# Minibinder mutations at the interface with peptidyl-Lys metalloendopeptidase

The target is peptidyl-Lys metalloendopeptidase (MEP) from Thanatephorus cucumeris.

Target sequence: MIITAAFILSSALLALANRSLSLKVATLSANITDVDNFHVSATVYNTGSETLRLLRDPRSPLSNLATETFGIVNDKGTRAEFSGVKVRYSPQAVVKAGRPESFVELEPGESVTVEHDLAGVYNLTLTGIGAYTIDAANLFRIIEANGTRLLFFLCVCGTKI

Starting binder sequence: MERRRLRRLLRLYIRAAEEAYRQYGGDPPIELEFNFPPEFTSELEKFLKKYPSYFPHIKIYFK

Predicted starting complex, target first:
């Protein structure tokens, strides 16, 4: 009984580890001292055991396009106004076009870092200088080996900054 | 200053169009929506005429 339960638990852990992503968001400083100089780096880690082919979704941290990918809130709870661009796209059309720049492939243990220049993308004039909480879109699209399916993964997002 | 804000907005749009073209191509899986202030619409139209090579590769909607 106990041995059987341990074996089942081990099998469940292996299944959860097959496809797994972790997201870390970092800034140069814990506080924003210049509202016109705001950079964020997003690092996506393949914490699973499978090689993953990820779509650089234009609304995800994997794309540096100036879309509403982040939520930015100051220490008074005020949300910074989004001033960037909105997008419309077809994931199927992006996959069909097949441009290498639309994708990133991560082997187990690999990561990719994307730098985001958010100055002008979010209006920090009203929210001012100070400490901010930043969260990021944490849903990613994975392309199946045959290239015809897109799957969503909810990634664990680090919001400590 | 309104002129400085207009220049920042146009620079943002150019960079967004260039990055969208680089990542997704010109025959478009992706379309950008520019949300441009109505009081500067004529400046946007002059801008688009001056830089047509950036915009024929990406569909731009105005509101």
């Amino acid at each position: 009984m106990i041995i059987t339960a341990a074996f089942i638990l081990s099998s469940a852990l292996l299944a959860l580890a097959n496809r797994s992503l972790s997201l870390k968001v970092a800034t140069l400083s814990a506080n924003i001292t210049d509202v016109d100089n705001f950079h964020v780096s997003a690092t996506v880690y393949n914490t699973g055991s499978e090689t993953l082919r990820l779509l650089r979704d234009p609304r995800s941290p994997l794309s540096n396009l100036a879309t509403e990918t982040f939520g930015i809130v100051n220490d008074k709870g005020t949300r910074a106004e989004f001033s960037g661009v909105k997008v419309r796209y077809s994931p199927q059309a992006v996959v069909k076009a097949g441009r290498p720049e639309s994708f990133v492939e991560l082997e187990p243990g690999e990561s990719v870092t994307v730098e985001h220049d958010l100055a002008g993308v979010y209006n920090l004039t009203l929210t001012g200088i100070g400490a901010y909480t930043i969260d990021a879109a944490n849903l990613f699209r994975i392309i199946e080996a045959n290239g015809t399916r897109l799957l969503f993964f909810l990634c664990v997002c680090g919001t400590k900054i | 200053m309104e002129r400085r804000r207009l220049r920042r907005l146009l620079r943002l749009y150019i960079r967004a169009a260039e990055e969208a073209y680089r990542q997704y191509g010109g025959d478009p899986p992706i379309e950008l929506e520019f949300n441009f202030p109505p009081e500067f619409t004529s400046e946007l139209e002059k801008f688009l005429k001056k830089y047509p090579s950036y915009f024929p590769h990406i569909k731009i909607y105005f509101k």

Every gain, loss or lack of change described here, like every structure, is computed rather than measured.

## Helix 1, the loop and the edge strand

The first variant, with binder mutations Y24H and E31L, scores below the starting design. Y24, at the end of helix 1, lies against target P58 and V94 and hydrogen bonds to target S63 and the R56 backbone. The shorter histidine trades these for contact with target Y89 and a hydrogen bond to S102. On the binder's strand, L31 keeps the backbone pairing with target R88, so losing the tyrosine is the likelier cause, though the mutations are not tested separately.

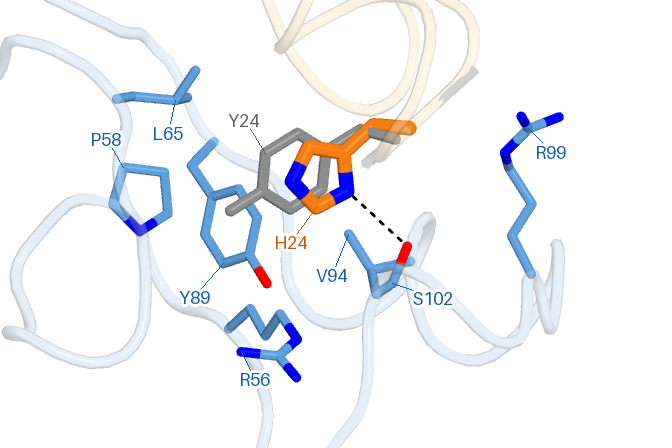
Binder mutation Y24H near target R56, P58, Y89, V94 and S102, with the old side chain in gray, the new one in orange and target residues in blue. Dashes in these pictures mark polar contacts in a single prediction; a bond that most other predictions lack is treated as absent in the text.

Combining I30F with F34V sharply reduces predicted binding. In the starting design, I30 reaches from the binder's loop to target P58, V87 and Y89, while F34 on the strand rests against target V85. The variant cannot be placed reliably, so its contacts are unknown. Both replacements are hydrophobic, which suggests that size and shape matter at one or both sites.

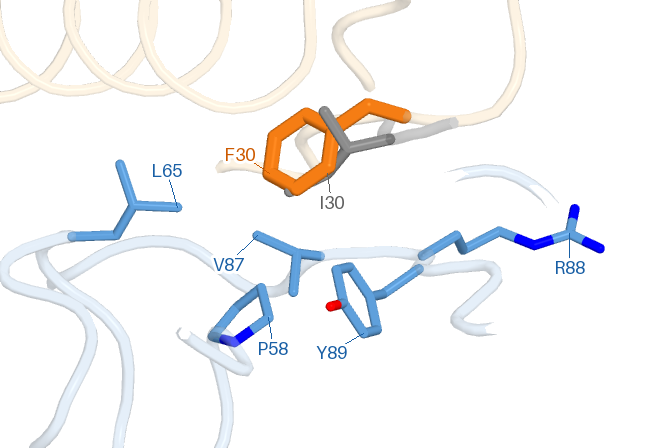
Binder mutation I30F with target P58, V87 and Y89.

With Y21F, G25S and L44V, predicted binding is essentially unchanged, and the starting design is kept. In the loop, S25 forms a hydrogen bond to target R99, which the glycine only grazes. F21 loses the tyrosine's faint contact with the same arginine, and position 44 in helix 2 stays out of the interface. Binder Y24 and P28 gain contacts with target L65 and S90, respectively, while binder Q23 loses its bond to target S63. These changes may offset one another.

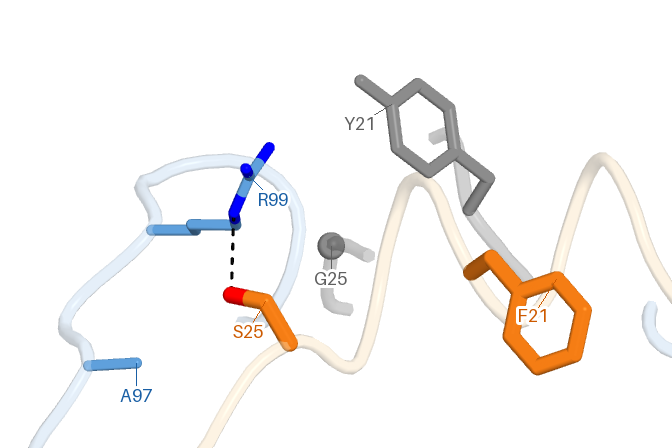
Binder mutations G25S and Y21F beside target A97 and R99.

The helix 1 variant L12R, R22M and Q23N scores below the starting design. L12 makes a hydrophobic contact with target V121, whereas R12 lies against G120. M22 lacks the backbone hydrogen bond that R22 makes to target R99. N23, one methylene shorter than glutamine, keeps the backbone bond to target S102 but loses the bonds to S63 and N64. A new salt bridge from binder R15 to target D117 apparently does not make up for these losses.

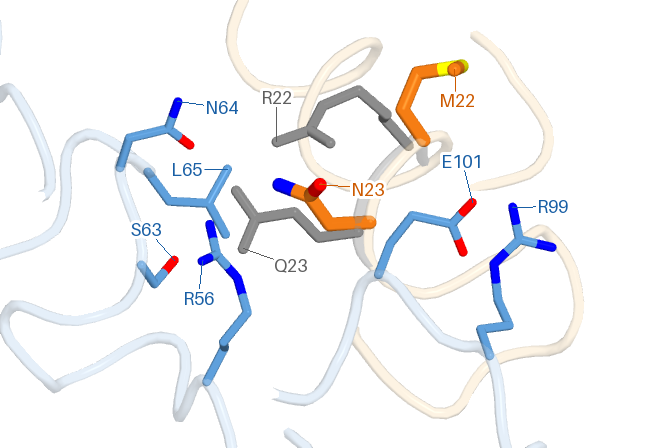
Binder mutations Q23N and R22M near target S63, N64, R99 and E101.

A20L, R22K and P29E together give a large drop in predicted binding. The small A20 sits against target L65, but leucine meets V87 and Y89 instead, and the binder shifts. K22 only brushes target R99, E29 loses the proline's light contacts around target Y89, and binder Q23 loses its hydrogen bonds to target S63, N64 and S102. New contacts appear earlier in helix 1, but the extra bulk at position 20 plausibly pushes the end of the helix out of place.

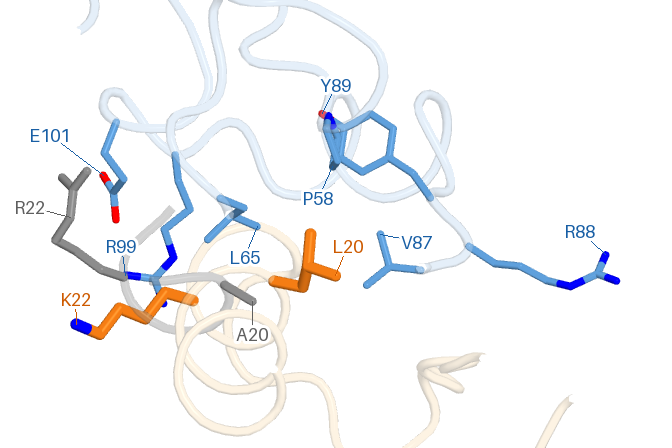
Binder mutations A20L and R22K with target L65, V87, Y89 and R99.

The double tryptophan variant, Y24W and F34W, scores far below the starting design. No dependable model of the complex emerges. Tryptophan is larger than either original residue and has no hydroxyl to replace that of Y24. It may fit poorly between target P58 and V94, against target V85 at position 34, or in both places.

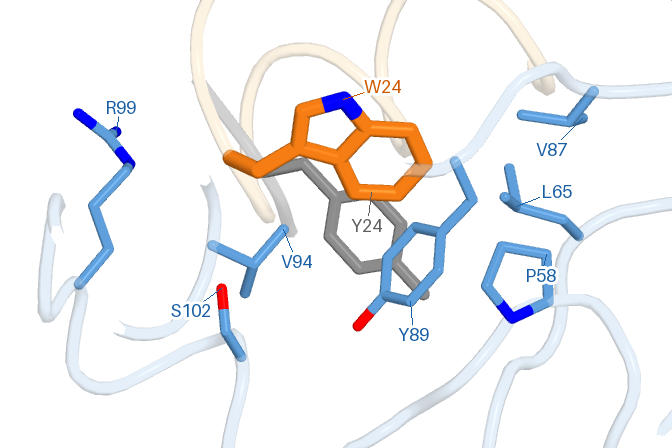
Binder mutation Y24W among target P58, L65, Y89 and V94.

When Q23E is paired with L32A, predicted binding is greatly reduced, and the binder's position becomes uncertain. Glutamate cannot donate hydrogen bonds as the Q23 amide can, which could matter beside target S63 and N64. On the strand, alanine removes most of the side chain that L32 sets against target V87. Either change could be responsible.

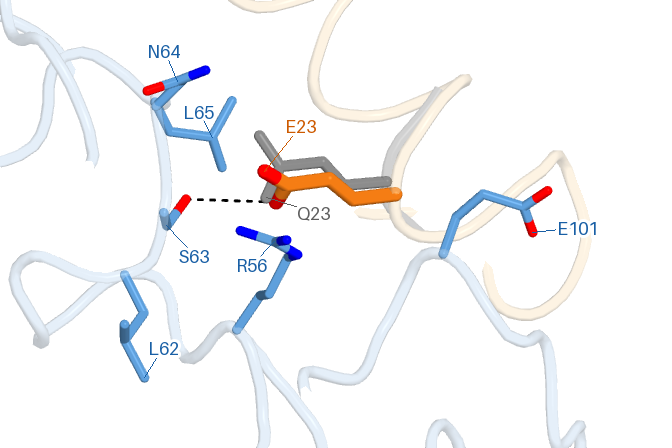
Binder mutation Q23E near target R56, S63 and N64.

E19V with L32Q also scores far below the starting design, with no trustworthy bound arrangement. E19 in helix 1 only skims target N64 and L65, so it has little direct contact to lose. L32Q puts a polar amide where leucine meets the hydrophobic target V87, making it the more obvious suspect, although valine is also a poorer helix former than glutamate.

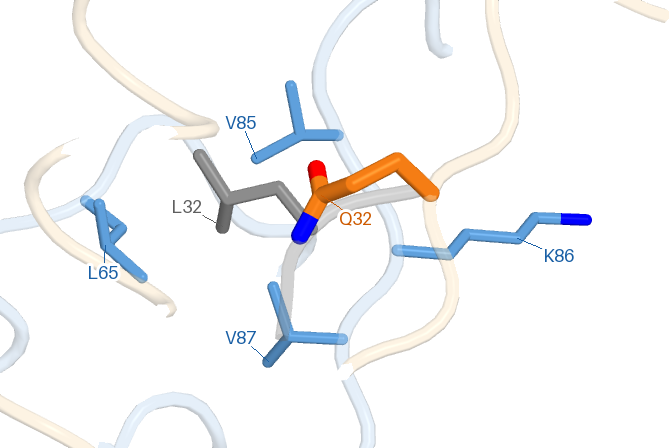
Binder mutation L32Q with target L65, V85, K86 and V87.

For L12E, Y24L and E31R, predicted binding falls steeply. The new side chains cannot be located with confidence, so any explanation rests on the old contacts. L12E brings a charge to a hydrophobic contact with target V121, and Y24L removes the ring and hydroxyl that engage target P58, V94, R56 and S63. E31R places a positive charge opposite target R88. The starting design remains the best so far.

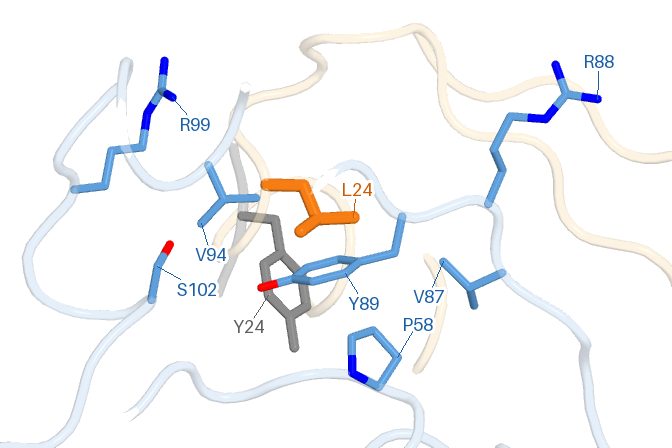
Binder mutation Y24L near target P58, Y89, V94 and S102.

## Contacts around target N64, L65 and K86

With E19Q and P52S, predicted binding is improved. Where E19 makes only marginal contact, Q19 hydrogen bonds to target N64 and lies against L65. Binder Q23 meanwhile gives up its bonds to target S63 and N64. Position 52 in helix 2 has no lasting target contact before or after. The neutral amide at 19, which can both donate and accept hydrogen bonds, is the likelier source of the gain, but an effect of S52 on the fold cannot be excluded. Both mutations are carried forward.

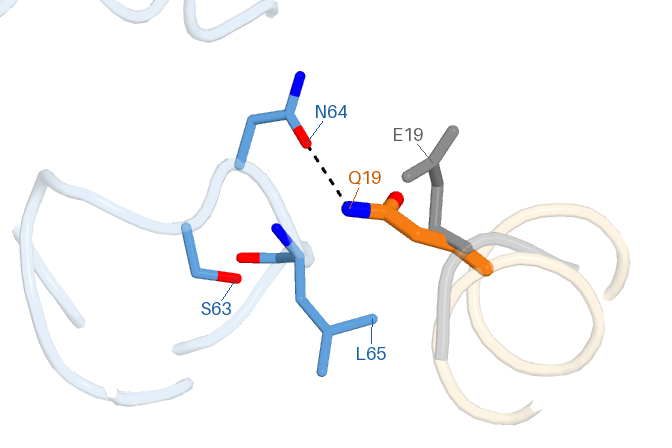
Binder mutation E19Q beside target S63, N64 and L65.

Adding R4T, L32Q and E33D gives a variant that scores far below the best design so far and has no reliable placement. Before these mutations, R4 just reaches target D36, and L32 lies loosely near target L65, V85, K86 and V87. E33 both pairs with the backbone of target K86 and rests against that residue. Aspartate is shorter and less suited to a strand. L32Q has now appeared in two large drops, which suggests that this hydrophobic spot disfavors a polar residue, though it is accompanied by other mutations both times.

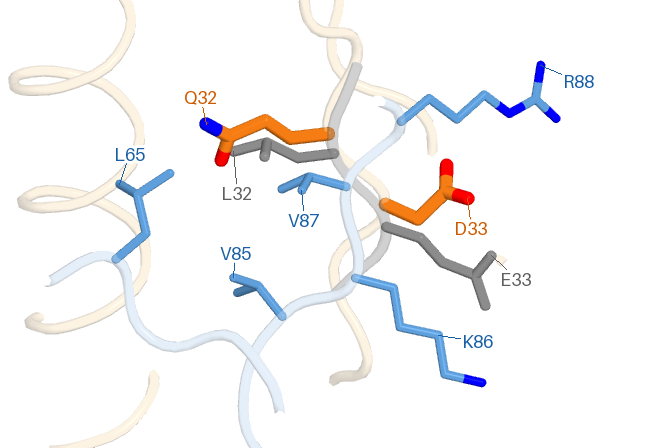
Binder mutations E33D and L32Q along target V85, K86, V87 and R88.

L9N plus E33A strongly reduces predicted binding. A33 preserves the backbone hydrogen bond with target K86 but loses the side-chain contact. In helix 1, N9 loses the leucine's light touch on target S83 and G120. Nearby, binder R8 lets go of target D36 and A119, and binder L12 of target G120, although binder Q23 regains its bond to target S63. Loosening of the early part of helix 1 may contribute, as may removing a negative charge beside the target lysine.

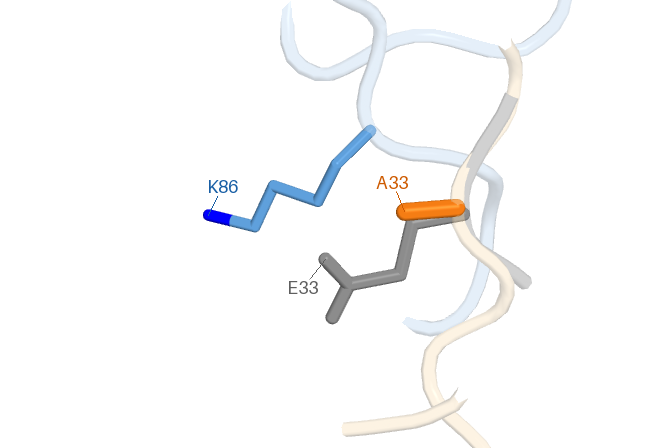
Binder mutation E33A next to target K86.

## Helix 1 and the turn facing target R99

The variant with Y21D, Q23L and L32I scores above the best design so far. At this stage Q23 bonds only through its backbone, to target S102, so its amide is probably dispensable. L23 keeps that bond, adds a backbone bond to target R99 and lies against E101. On the strand, I32 settles onto target V85, where leucine makes only loose contact. Isoleucine keeps the site hydrophobic, and its branched side chain generally suits a strand.

D21 makes no lasting target contact. Elsewhere, binder Y24 gains contact with target L65 and binder G25 forms a backbone bond to target R99, while the side chain of binder E33 leaves target K86. The gain cannot be assigned to a single mutation, and all three are carried forward.

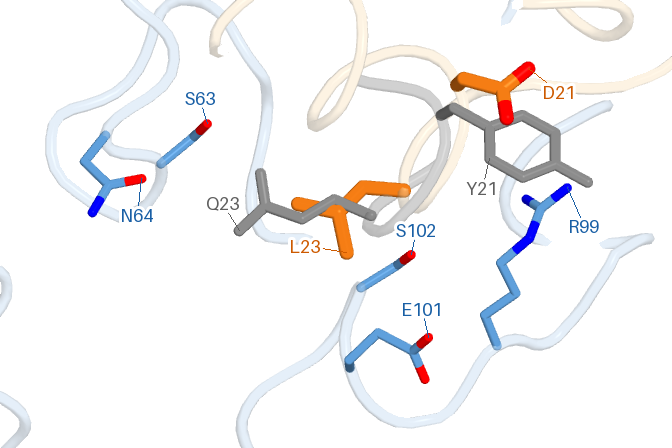
Binder mutations Q23L and Y21D near target R99, E101 and S102.

Introducing L12Y, A16L and G25E leaves predicted binding much reduced, with no well-defined complex. In the best design so far, L12 fits against target A66 and V121, A16 against target V85, and the G25 backbone bonds to target R99. Larger residues at 12 and 16 may crowd the helix face. Glutamate could also disturb the turn, although the earlier variant containing G25S suggests that glycine is not strictly required there.

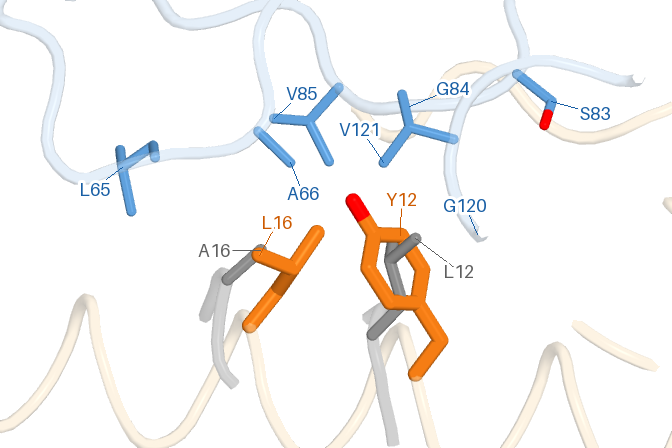
Binder mutations L12Y and A16L with target A66, V85 and V121.

R4Y with G26T scores below the best design so far. Y4 makes a glancing contact with target D36, where R4 now has none that persists. In the loop, G26 only grazes target R99, whereas T26 sits against target A93 and V94. These added contacts do not explain the decline.

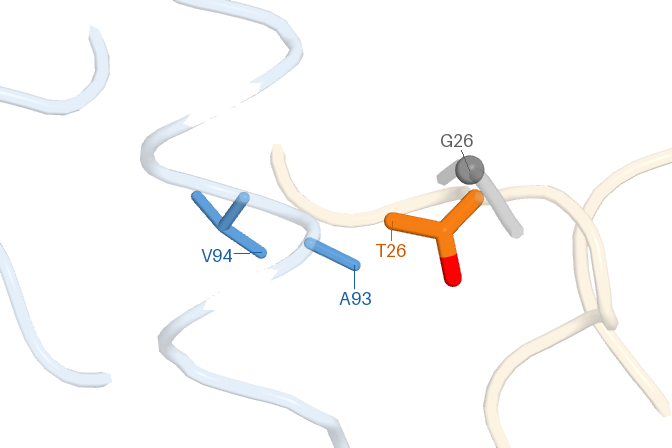
Binder mutation G26T beside target A93 and V94.

Paired instead with K63G, G26T again gives reduced predicted binding. T26 meets target A93 and V94 as before, and the binder's terminal position 63 stays clear of the target with either residue. As the shared mutation, G26T is the probable cause of both declines. The turn may need a backbone shape that glycine adopts easily and threonine does not.

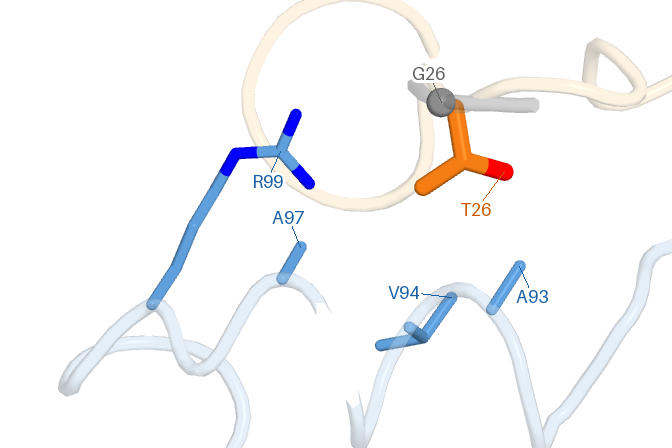
Binder mutation G26T with target A93, V94, A97 and R99.

## The whole interface

The best design overall carries E19Q, Y21D, Q23L, L32I and P52S. It scores far above the starting design, and its interface is predicted with confidence.

Final binder sequence: MERRRLRRLLRLYIRAAEQADRLYGGDPPIEIEFNFPPEFTSELEKFLKKYSSYFPHIKIYFK

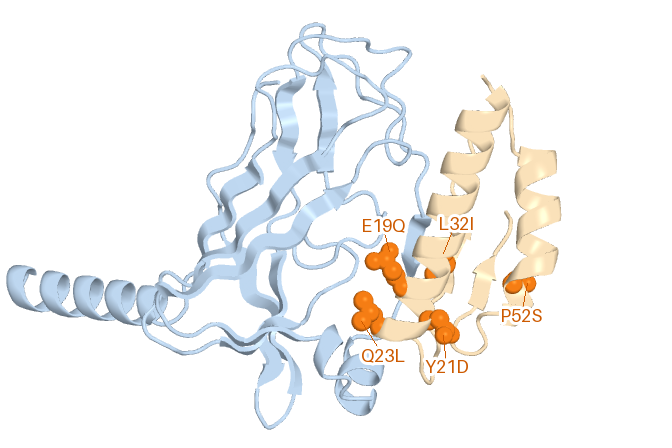
The final complex, with the target in pale blue, the binder in pale orange and the side chains that differ from the start as orange spheres.

The predictions favor a binder that presents a helix and an edge strand together. Along helix 1, this means leucine at 12 against target A66 and V121, tyrosine at 13 over target S83 to V85, and small residues at 16 and 20. Near the end of the helix, the favored combination has glutamine at 19 for target N64 and L65, leucine at 23 beside target E101, and tyrosine at 24, which contacts target P58, L65 and V94 and hydrogen bonds to R56 and S63. The backbone of binder residues 22, 23 and 25 engages target R99, and glycine appears preferable at 26.

Along the strand and its flanking loops, binder E31, E33 and N35 pair with the backbone of target R88, K86 and G84. Hydrophobic side chains complete the contact, with binder I30 on target V87 and Y89, and binder I32 and F34 on target V85.

Because every variant combines mutations, preferences at single positions are inferences. With that limit, the predictions argue against enlarging the small residues on the helix face, putting a charge at 12, replacing Y24, placing threonine at 26, or making position 32 small or polar.